Biochemist: The surface this nanobody covers, on a DUF1905 domain-containing protein from Mycobacteriaceae, takes in a short helix and the nearby strands and loops.

The target sequence is: MVTYRNPGPISFDAVIEKPDRPGAYVEFPFSSVELFGVRARVPVHVRFDDTVDYTGSLAPYGGRHILGVRKEIQDTLGKSHGDTVHVELSLDTDRAEVAED

The starting nanobody is: QLQLVESGGGLVQAGGSMRLSCAASGSVSDDQFGWHRQAPGKQRELVAAIRLTSTLYDDSVKGRFTISRDNTKNTVYLQMNSLKVEDTAVYYCARVDPSNGEKLYWGQGTQVTVSS

Structure prediction before any mutation:
């Protein structure tokens, strides 16, 4: 069982990246271990460019965490790889058990 | 070897200002640093974090506290302005080394007491 710290809402700007794998994503610019207390996946609610809501996860990748940006989201934003997106995210407390200490 | 030493705490009147320092050993260029605080009877909570040019603040301190670092001195600062009695806590510096399995290191803590 994984428990999380809840740092509250986090906002950042990031560039959409699209390597061969795992598809399009943005990097999370902070360490999840310091903010959320885990190295595992972090369930999150996300809002892109103050317009598009998405419920997903920060996933471990290459020693940091990334957030996938599905093609549907890209199409709605009118953005693709190389474009900057504004991200607001928060812990999804329906899926994430918060540590009590 | 991997030491974090906080300083700058003490007693201050509400409305006042104080700057905390966190001297770190080793390279700090890619590491994430954070300030956390723990008030009596409460859980330790994140106050601010910095990595490269990105900064993050808890909502309760936005506009009043500023995290910064000086890589030439291997030191991270927390400038605290417009202090409130609710800011009274032990403040801890934290460091995450991305090259060492994201191991989290803590300082010893420095007491900040805000009197009315």
């Amino acid at each position: 069982m994984v428990t999380y710290r809840n740092p509250g809402p986090i906002s950042f700007d990031a560039v959409i990246e699209k390597p061969d794998r795992p598809g399009a994503y943005v990097e999370f610019p902070f360490s999840s271990v310091e903010l959320f207390g885990v190295r595992a996946r972090v369930p999150v609610h996300v809002r892109f460019d103050d317009t598009v809501d998405y419920t997903g996860s920060l996933a471990p990748y290459g020693g940091r965490h990334i957030l996938g940006v599905r093609k549907e989201i890209q199409d709605t934003l009118g953005k693709s790889h190389g474009d900057t997106v504004h991200v607001e995210l928060s812990l999804d407390t329906d899926r994430a058990e918060v540590a009590e200490d | 070897q991997l030491q974090l030493v906080e300083s700058g705490g003490g007693l201050v009147q509400a409305g006042g200002s104080m700057r905390l320092s966190c001297a770190a050993s080793g390279s700090v260029s890619d590491d994430q640093f954070g300030w956390h605080r723990q008030a009596p009877g409460k859980q330790r909570e994140l106050v601010a974090a910095i990595r490269l040019t990105s900064t993050l603040y808890d909502d309760s301190v936005k506009g009043r506290f500023t995290i910064s670092r000086d890589n030439t001195k291997n030191t991270v600062y927390l400038q605290m302005n417009s202090l409130k009695v609710e800011d009274t806590a032990v403040y801890y510096c934290a460091r995450v080394d991305p090259s060492n399995g994201e191991k989290l290191y803590w300082g010893q803590g420095t007491q900040v007491t805000v009197s009315s």

How do they meet?

Structural biologist: The nanobody's three binding loops, the CDRs, and part of its framework gather around target F30 and S31 and the helix bearing V33, E34 and L35. Numbering runs sequentially along each chain, without an antibody scheme. All structures and binding effects here are computed, and none has been measured.

Biochemist: In the first trial, does the binder attach better after E102G?

Structural biologist: No, it is predicted to attach less well. Binder E102, in CDR3, makes a backbone hydrogen bond to target R39, and the glycine variant has no reliable placement. Glycine could still make that bond, so the cost may lie in added flexibility or the missing side chain. E102 stays.

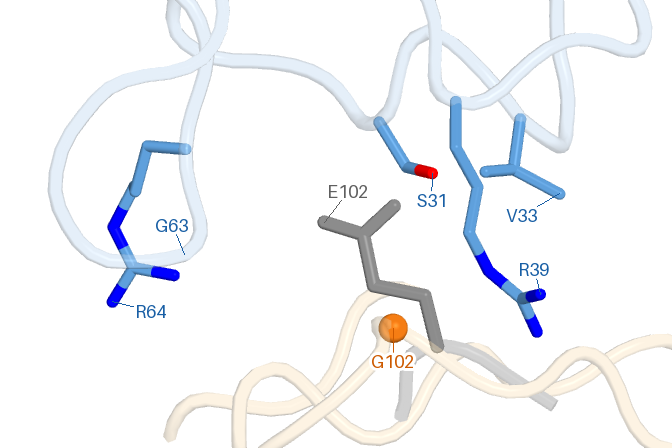
E102G, with the old side chain gray, the new residue orange, and target S31, V33, R39, G63 and R64 blue. In every panel, a dashed line is a polar contact in that particular model; the description keeps to bonds found in a majority of the models.

Biochemist: With D30G and K103E together, is it a worse binder than the starting design?

Structural biologist: Yes, it is predicted to bind worse. Binder D30, in CDR1, has no consistent target contact, and K103, in CDR3, only grazes target R39. Glutamate near arginine might seem attractive, but the variant's position becomes uncertain. Those sparse contacts don't explain the loss, and neither mutation is kept.

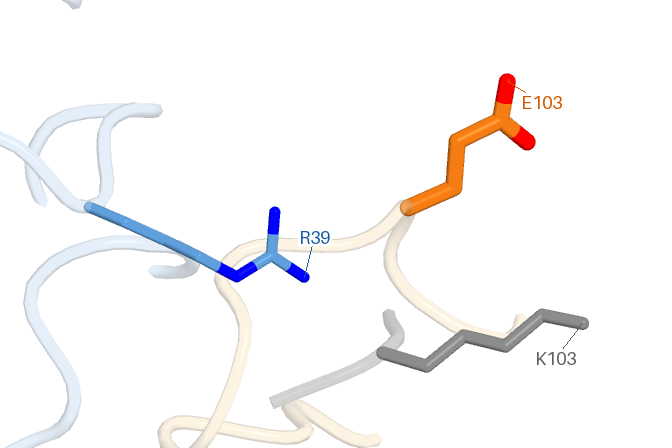
K103E beside target R39, with the variant laid onto the earlier pose.

Biochemist: Is Q32M tolerated without loss of affinity?

Structural biologist: No, predicted affinity drops. Binder Q32, in CDR1, rests against target F30, S31 and E34, hydrogen bonding to E34 and the S31 backbone. Methionine leaves no clear binding mode. It keeps the bulk without the amide, which may suit these polar neighbors poorly, so it is dropped.

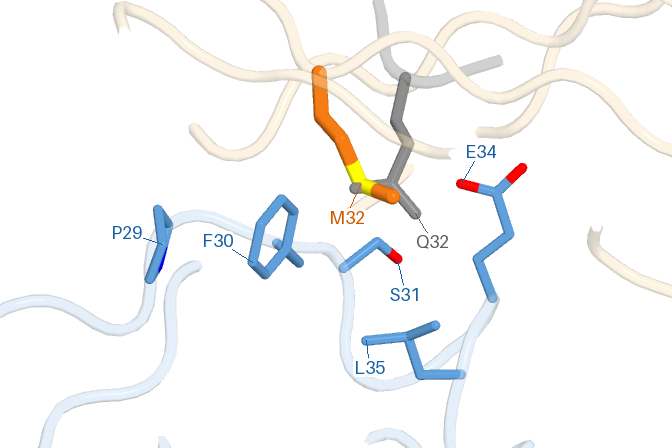
Q32M among target P29, F30, S31, E34 and L35.

Biochemist: Would you classify A94K as enhancing, neutral or detrimental?

Structural biologist: About neutral for predicted affinity. Binder A94, in CDR3, hardly reaches target E34, whereas lysine forms a salt bridge with it. The binder shifts, and its R51 gains bonds to target E27 and the P29 backbone, while its Q32, G34 and Q43 each lose a contact. Gains and losses may cancel, and A94 stays.

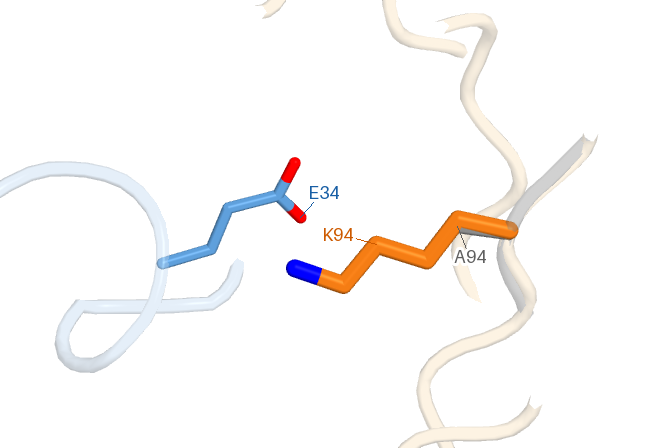
A94K beside target E34, with the old binder laid onto the new pose.

Biochemist: How does G101P alter recognition of the target?

Structural biologist: Modeled recognition worsens. Binder G101, in CDR3, hydrogen bonds through its backbone to target R39, and with proline no dependable arrangement emerges. Proline restricts the backbone and lacks an amide hydrogen, either of which could upset this loop. It is not kept.

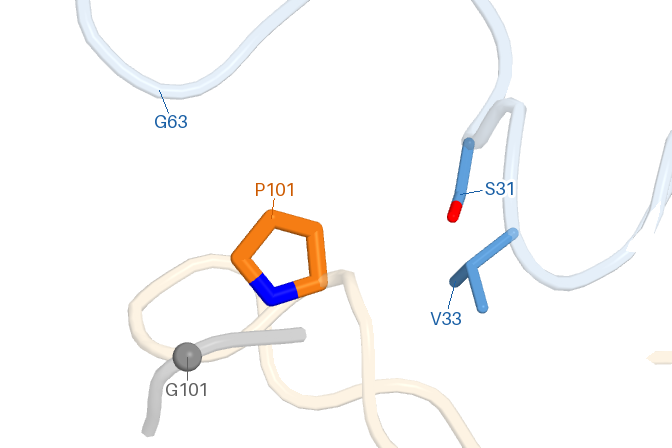
G101P near target S31, V33 and G63, with the variant laid onto the earlier pose.

Biochemist: Does binding rise after G34K?

Structural biologist: No, predicted binding falls sharply. Binder G34, in CDR1, makes a backbone hydrogen bond to the target's E34, and the lysine variant cannot be placed with confidence. Despite the complementary charge, there is probably too little room for a long side chain this close to the helix. Glycine stays.

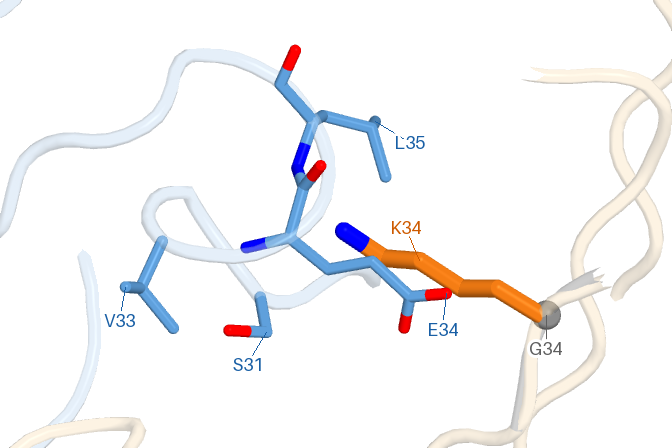
G34K near target S31, V33, E34 and L35, with the variant laid onto the earlier pose.

Biochemist: Does the binder attach better with S54N and E102G together?

Structural biologist: No, it is expected to attach less well, and the pair is dropped. Binder S54, in CDR2, lies against target P29 and F30, while binder E102 bonds to target R39. The variant's contacts are uncertain. E102G is already unfavorable alone, so this says little about S54N.

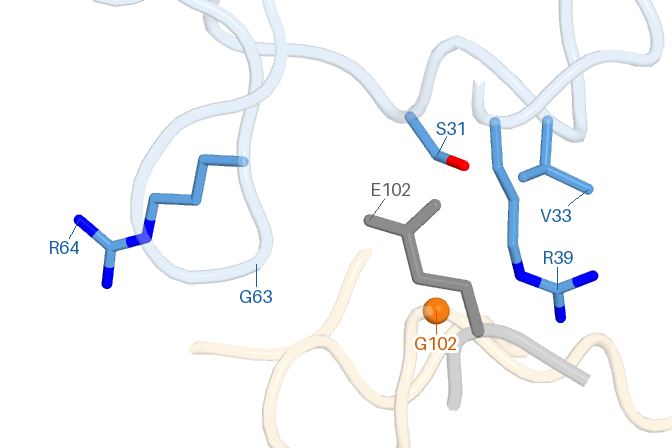
E102G with target S31, V33, R39, G63 and R64.

Biochemist: Does V96L make a worse binder than the best design so far?

Structural biologist: Yes, computed binding is weaker. Binder V96, in CDR3, fits against target S31, V33 and E34, and leucine gives no convincing complex. Both are hydrophobic, so leucine's extra length or different branching may be the problem. The starting design still stands.

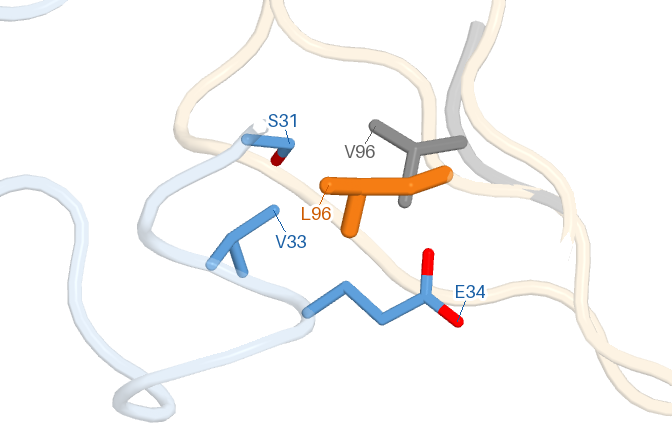
V96L near target S31, V33 and E34, with the variant laid onto the earlier pose.

Biochemist: Is L56Y tolerated without loss of affinity?

Structural biologist: Yes, and predicted affinity even improves greatly. Binder L56, in CDR2, sits on a hydrophobic patch of target I10, F30 and L35. Tyrosine keeps those contacts, reaches target P7 and hydrogen bonds to its backbone. A ring tipped with a hydroxyl seems well suited to a greasy patch with a polar edge. Elsewhere, binder E102 trades target R39 for S31 and the V33 backbone, and binder G34 loses its hydrogen bond. Y56 is carried forward.

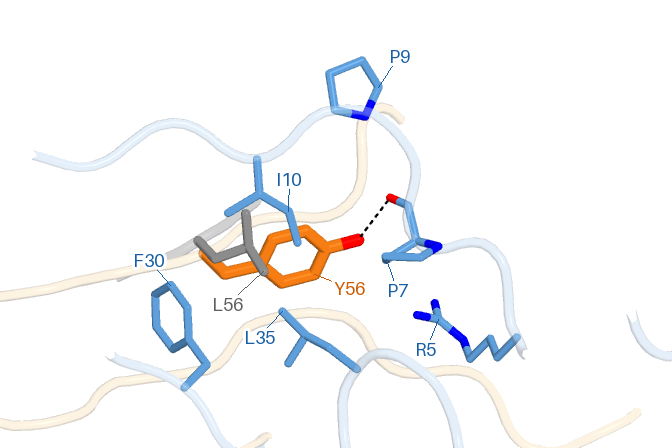
L56Y with target R5, P7, P9, I10, F30 and L35.

Biochemist: Is E102R enhancing, neutral or detrimental?

Structural biologist: Detrimental to predicted affinity. Binder E102 now hydrogen bonds to target S31 and the backbone of S32 and V33, at the start of the helix, where negative charge is generally welcome. Arginine still touches target V33 but loses those bonds and brings positive charge close to target R39. Both changes plausibly hurt, and E102 stays.

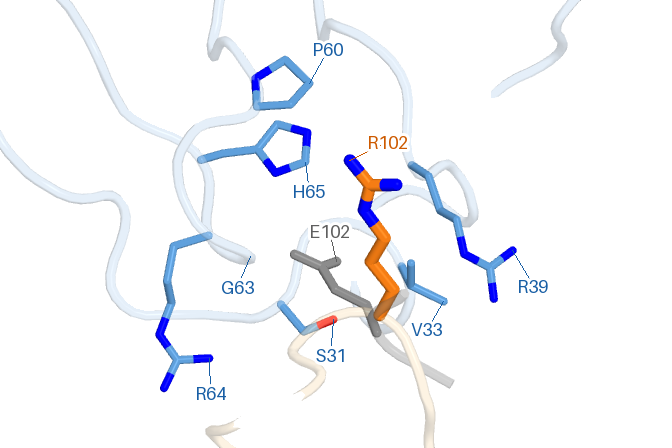
E102R with target residues including S31, V33, R39, R64 and H65.

Biochemist: How do S54N and G101N together alter recognition?

Structural biologist: Predicted recognition improves, and both are kept. Binder N54 meets target P29 and F30 as serine does, while binder N101 leans on target R39 in place of glycine's backbone bond. Framework L46 also gains contact with target R5. The larger side chains may fill the interface better, but neither mutation can take the credit alone.

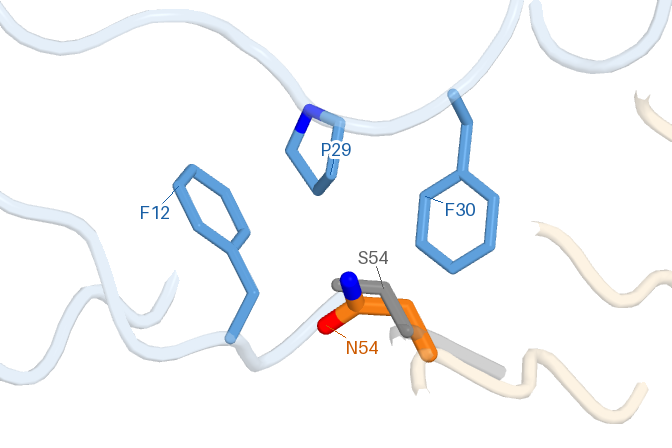
S54N with target F12, P29 and F30.

Biochemist: Does binding rise after P98F?

Structural biologist: Yes, it is predicted to rise. Binder P98, in CDR3, makes no lasting contact, whereas phenylalanine reaches target S31 and R64. An aromatic ring can lie favorably against arginine, and removing proline may also let the loop adjust. F98 joins the best design so far.

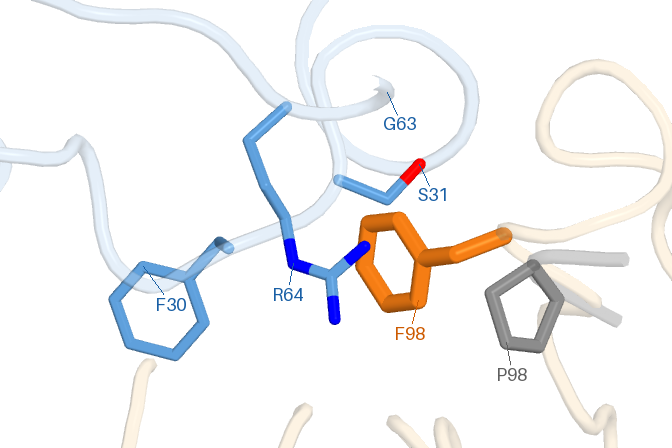
P98F with target F30, S31, G63 and R64.

Biochemist: Does the binder attach better after F98D?

Structural biologist: No, it is predicted to attach about as before. Aspartate exchanges the ring's contacts with target S31 and R64 for a salt bridge to R64. That suggests this arginine can be engaged comparably by packing or by charge. With no clear gain, F98 stays.

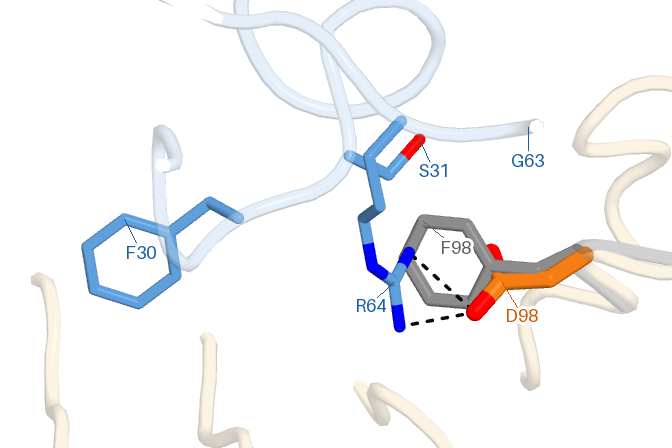
F98D with target F30, S31, G63 and R64.

Biochemist: Is the A49K variant a worse binder than the best design so far?

Structural biologist: Yes, it is predicted to bind far worse. Binder A49, in CDR2, just brushes target F30, E34 and L35. Lysine presses against all three and forms a salt bridge with E34. Binder N54 gains contacts too, but binder Q32 loses its packing against target S31, and framework L46 loses target R5 and E34. Crowding and the cost of burying a charge probably outweigh the gains, so alanine stays.

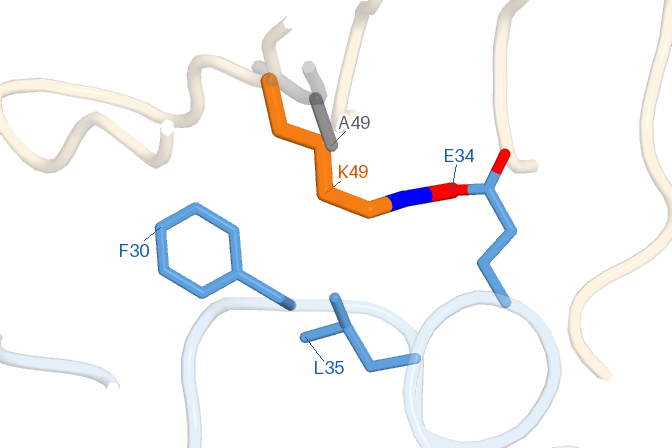
A49K with target F30, E34 and L35.

Biochemist: Is E102I tolerated without loss of affinity?

Structural biologist: No, much of the predicted affinity is lost. Isoleucine's side chain cannot replace glutamate's hydrogen bonds to target S31, S32 and V33. The binder shifts, with I102 against target F30 and L35, and binder Q32 and H36 lose contacts with target E34. E102 may help hold the binder in register, and it is retained.

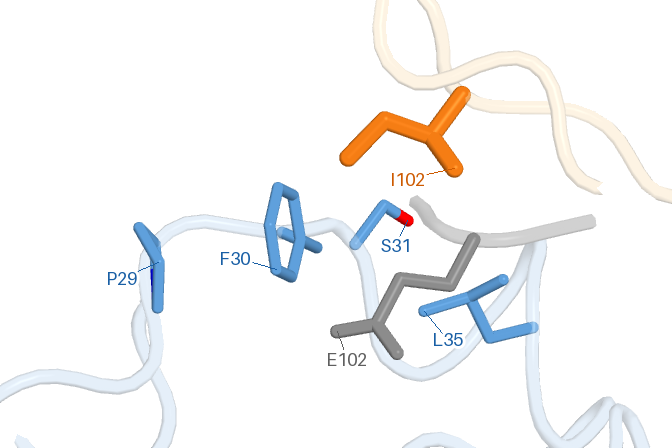
E102I near target P29, F30, S31 and L35, with the old binder laid onto the new pose.

Biochemist: How would you classify Y56L: enhancing, neutral or detrimental?

Structural biologist: Strongly detrimental, by prediction. Leucine still covers target I10, F30 and L35 but gives up both the packing and the hydrogen bond at P7. Binder L46 and N101 also lose a contact each. This reversal supports the idea that tyrosine's reach matters, and Y56 stays.

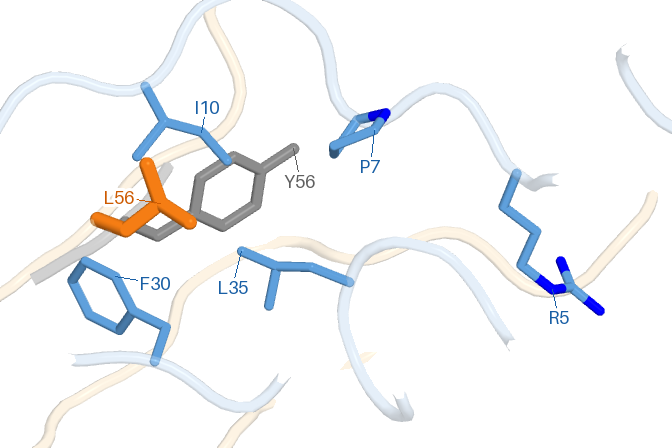
Y56L with target R5, P7, I10, F30 and L35.

Biochemist: What do R51W and N54P together do to recognition?

Structural biologist: Modeled recognition becomes much worse. Binder R51, in CDR2, forms a salt bridge with target E27 and hydrogen bonds to the P29 backbone, though it sits near the like charge of target R64. Tryptophan touches target P29 and R64 but makes neither bond. Binder P54 keeps the contacts with target P29 and F30. Lost polar bonds, a stiffened loop or both could be responsible, and neither mutation is kept.

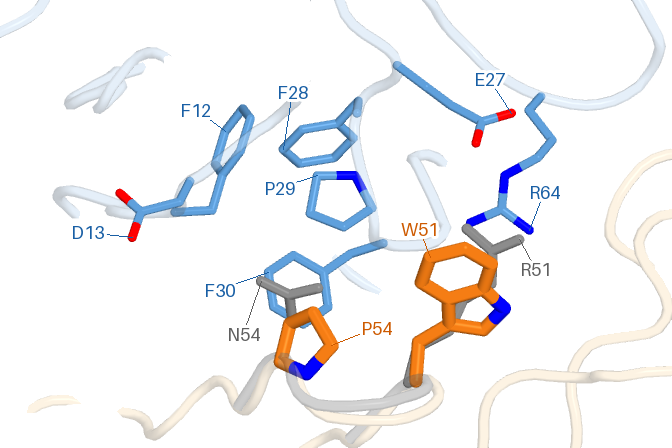
R51W and N54P with target residues including F12, E27, P29, F30 and R64.

Biochemist: Does binding rise after Q32S?

Structural biologist: Yes, computed binding rises, and S32 is kept. Serine gives up glutamine's hydrogen bonds to target S31 and E34 and only skims the surface. Meanwhile, binder A49 settles against target F30, and binder N54 reaches target F12 and bonds to the D13 backbone, although binder L46, F98 and N101 each lose a contact. A smaller residue may let CDR2 seat more closely, which bulky methionine would not offer.

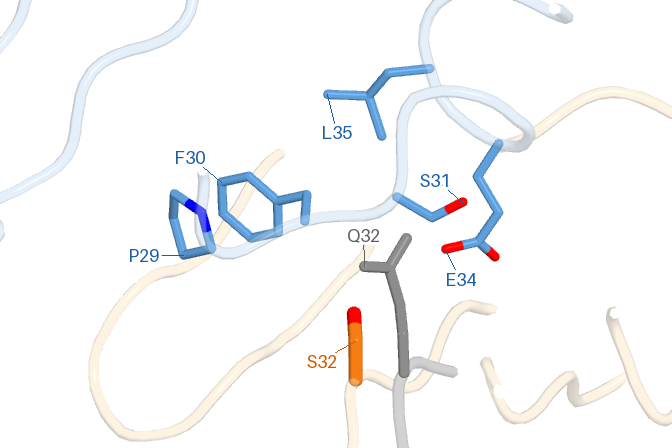
Q32S with target P29, F30, S31, E34 and L35.

Biochemist: Does the binder attach better after T55D?

Structural biologist: No, it is predicted to attach far less well. Binder T55, in CDR2, makes only glancing contact with target S11 and F30, and the aspartate variant has no trustworthy placement. Such light contacts don't explain so large a loss. Threonine stays.

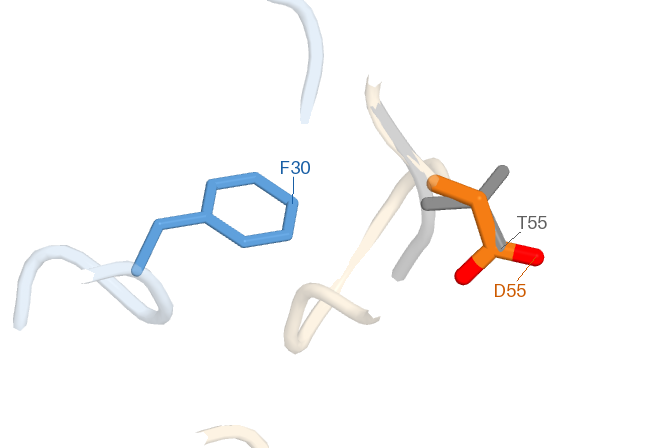
T55D near target F30, with the variant laid onto the earlier pose.

Biochemist: Which design is best overall?

Structural biologist: The one carrying Q32S, S54N, L56Y, P98F and G101N. Its interface is confidently modeled, and it is predicted to bind far better than the start.

Its sequence is: QLQLVESGGGLVQAGGSMRLSCAASGSVSDDSFGWHRQAPGKQRELVAAIRLTNTYYDDSVKGRFTISRDNTKNTVYLQMNSLKVEDTAVYYCARVDFSNNEKLYWGQGTQVTVSS

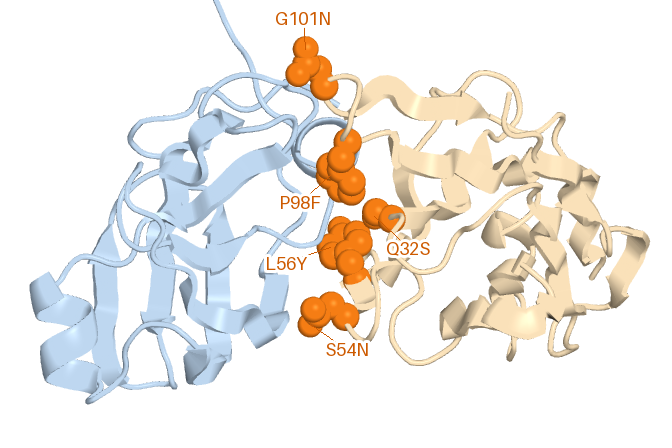
The final complex, with the target pale blue, the binder pale orange and the side chains that differ from the start as orange spheres.

Biochemist: What does this target want from a binder?

Structural biologist: The predictions favor two anchors. One is tyrosine at binder position 56, covering target I10, F30 and L35 and bonding to the P7 backbone. The other is glutamate at binder position 102, bonding to the start of the target helix, where glycine, arginine and isoleucine all fare worse.

Around these, they favor a small serine at binder position 32 and a residue at 98 that engages target R64, either phenylalanine or aspartate. Asparagines at 54 and 101 are favored as a pair. Binder R51 bonds to the target P29 backbone, and binder H36, L46 and L104 surround target E34, though none of these is varied alone.

The predictions argue against lysine at binder positions 34 and 49, leucine at 96, aspartate at 55, proline at 101, and the pairs R51W with N54P and D30G with K103E. A new salt bridge to target E34 brings no predicted gain in either trial that forms one, so the binder residues closest to the helix, G34, A49 and V96, are best kept compact.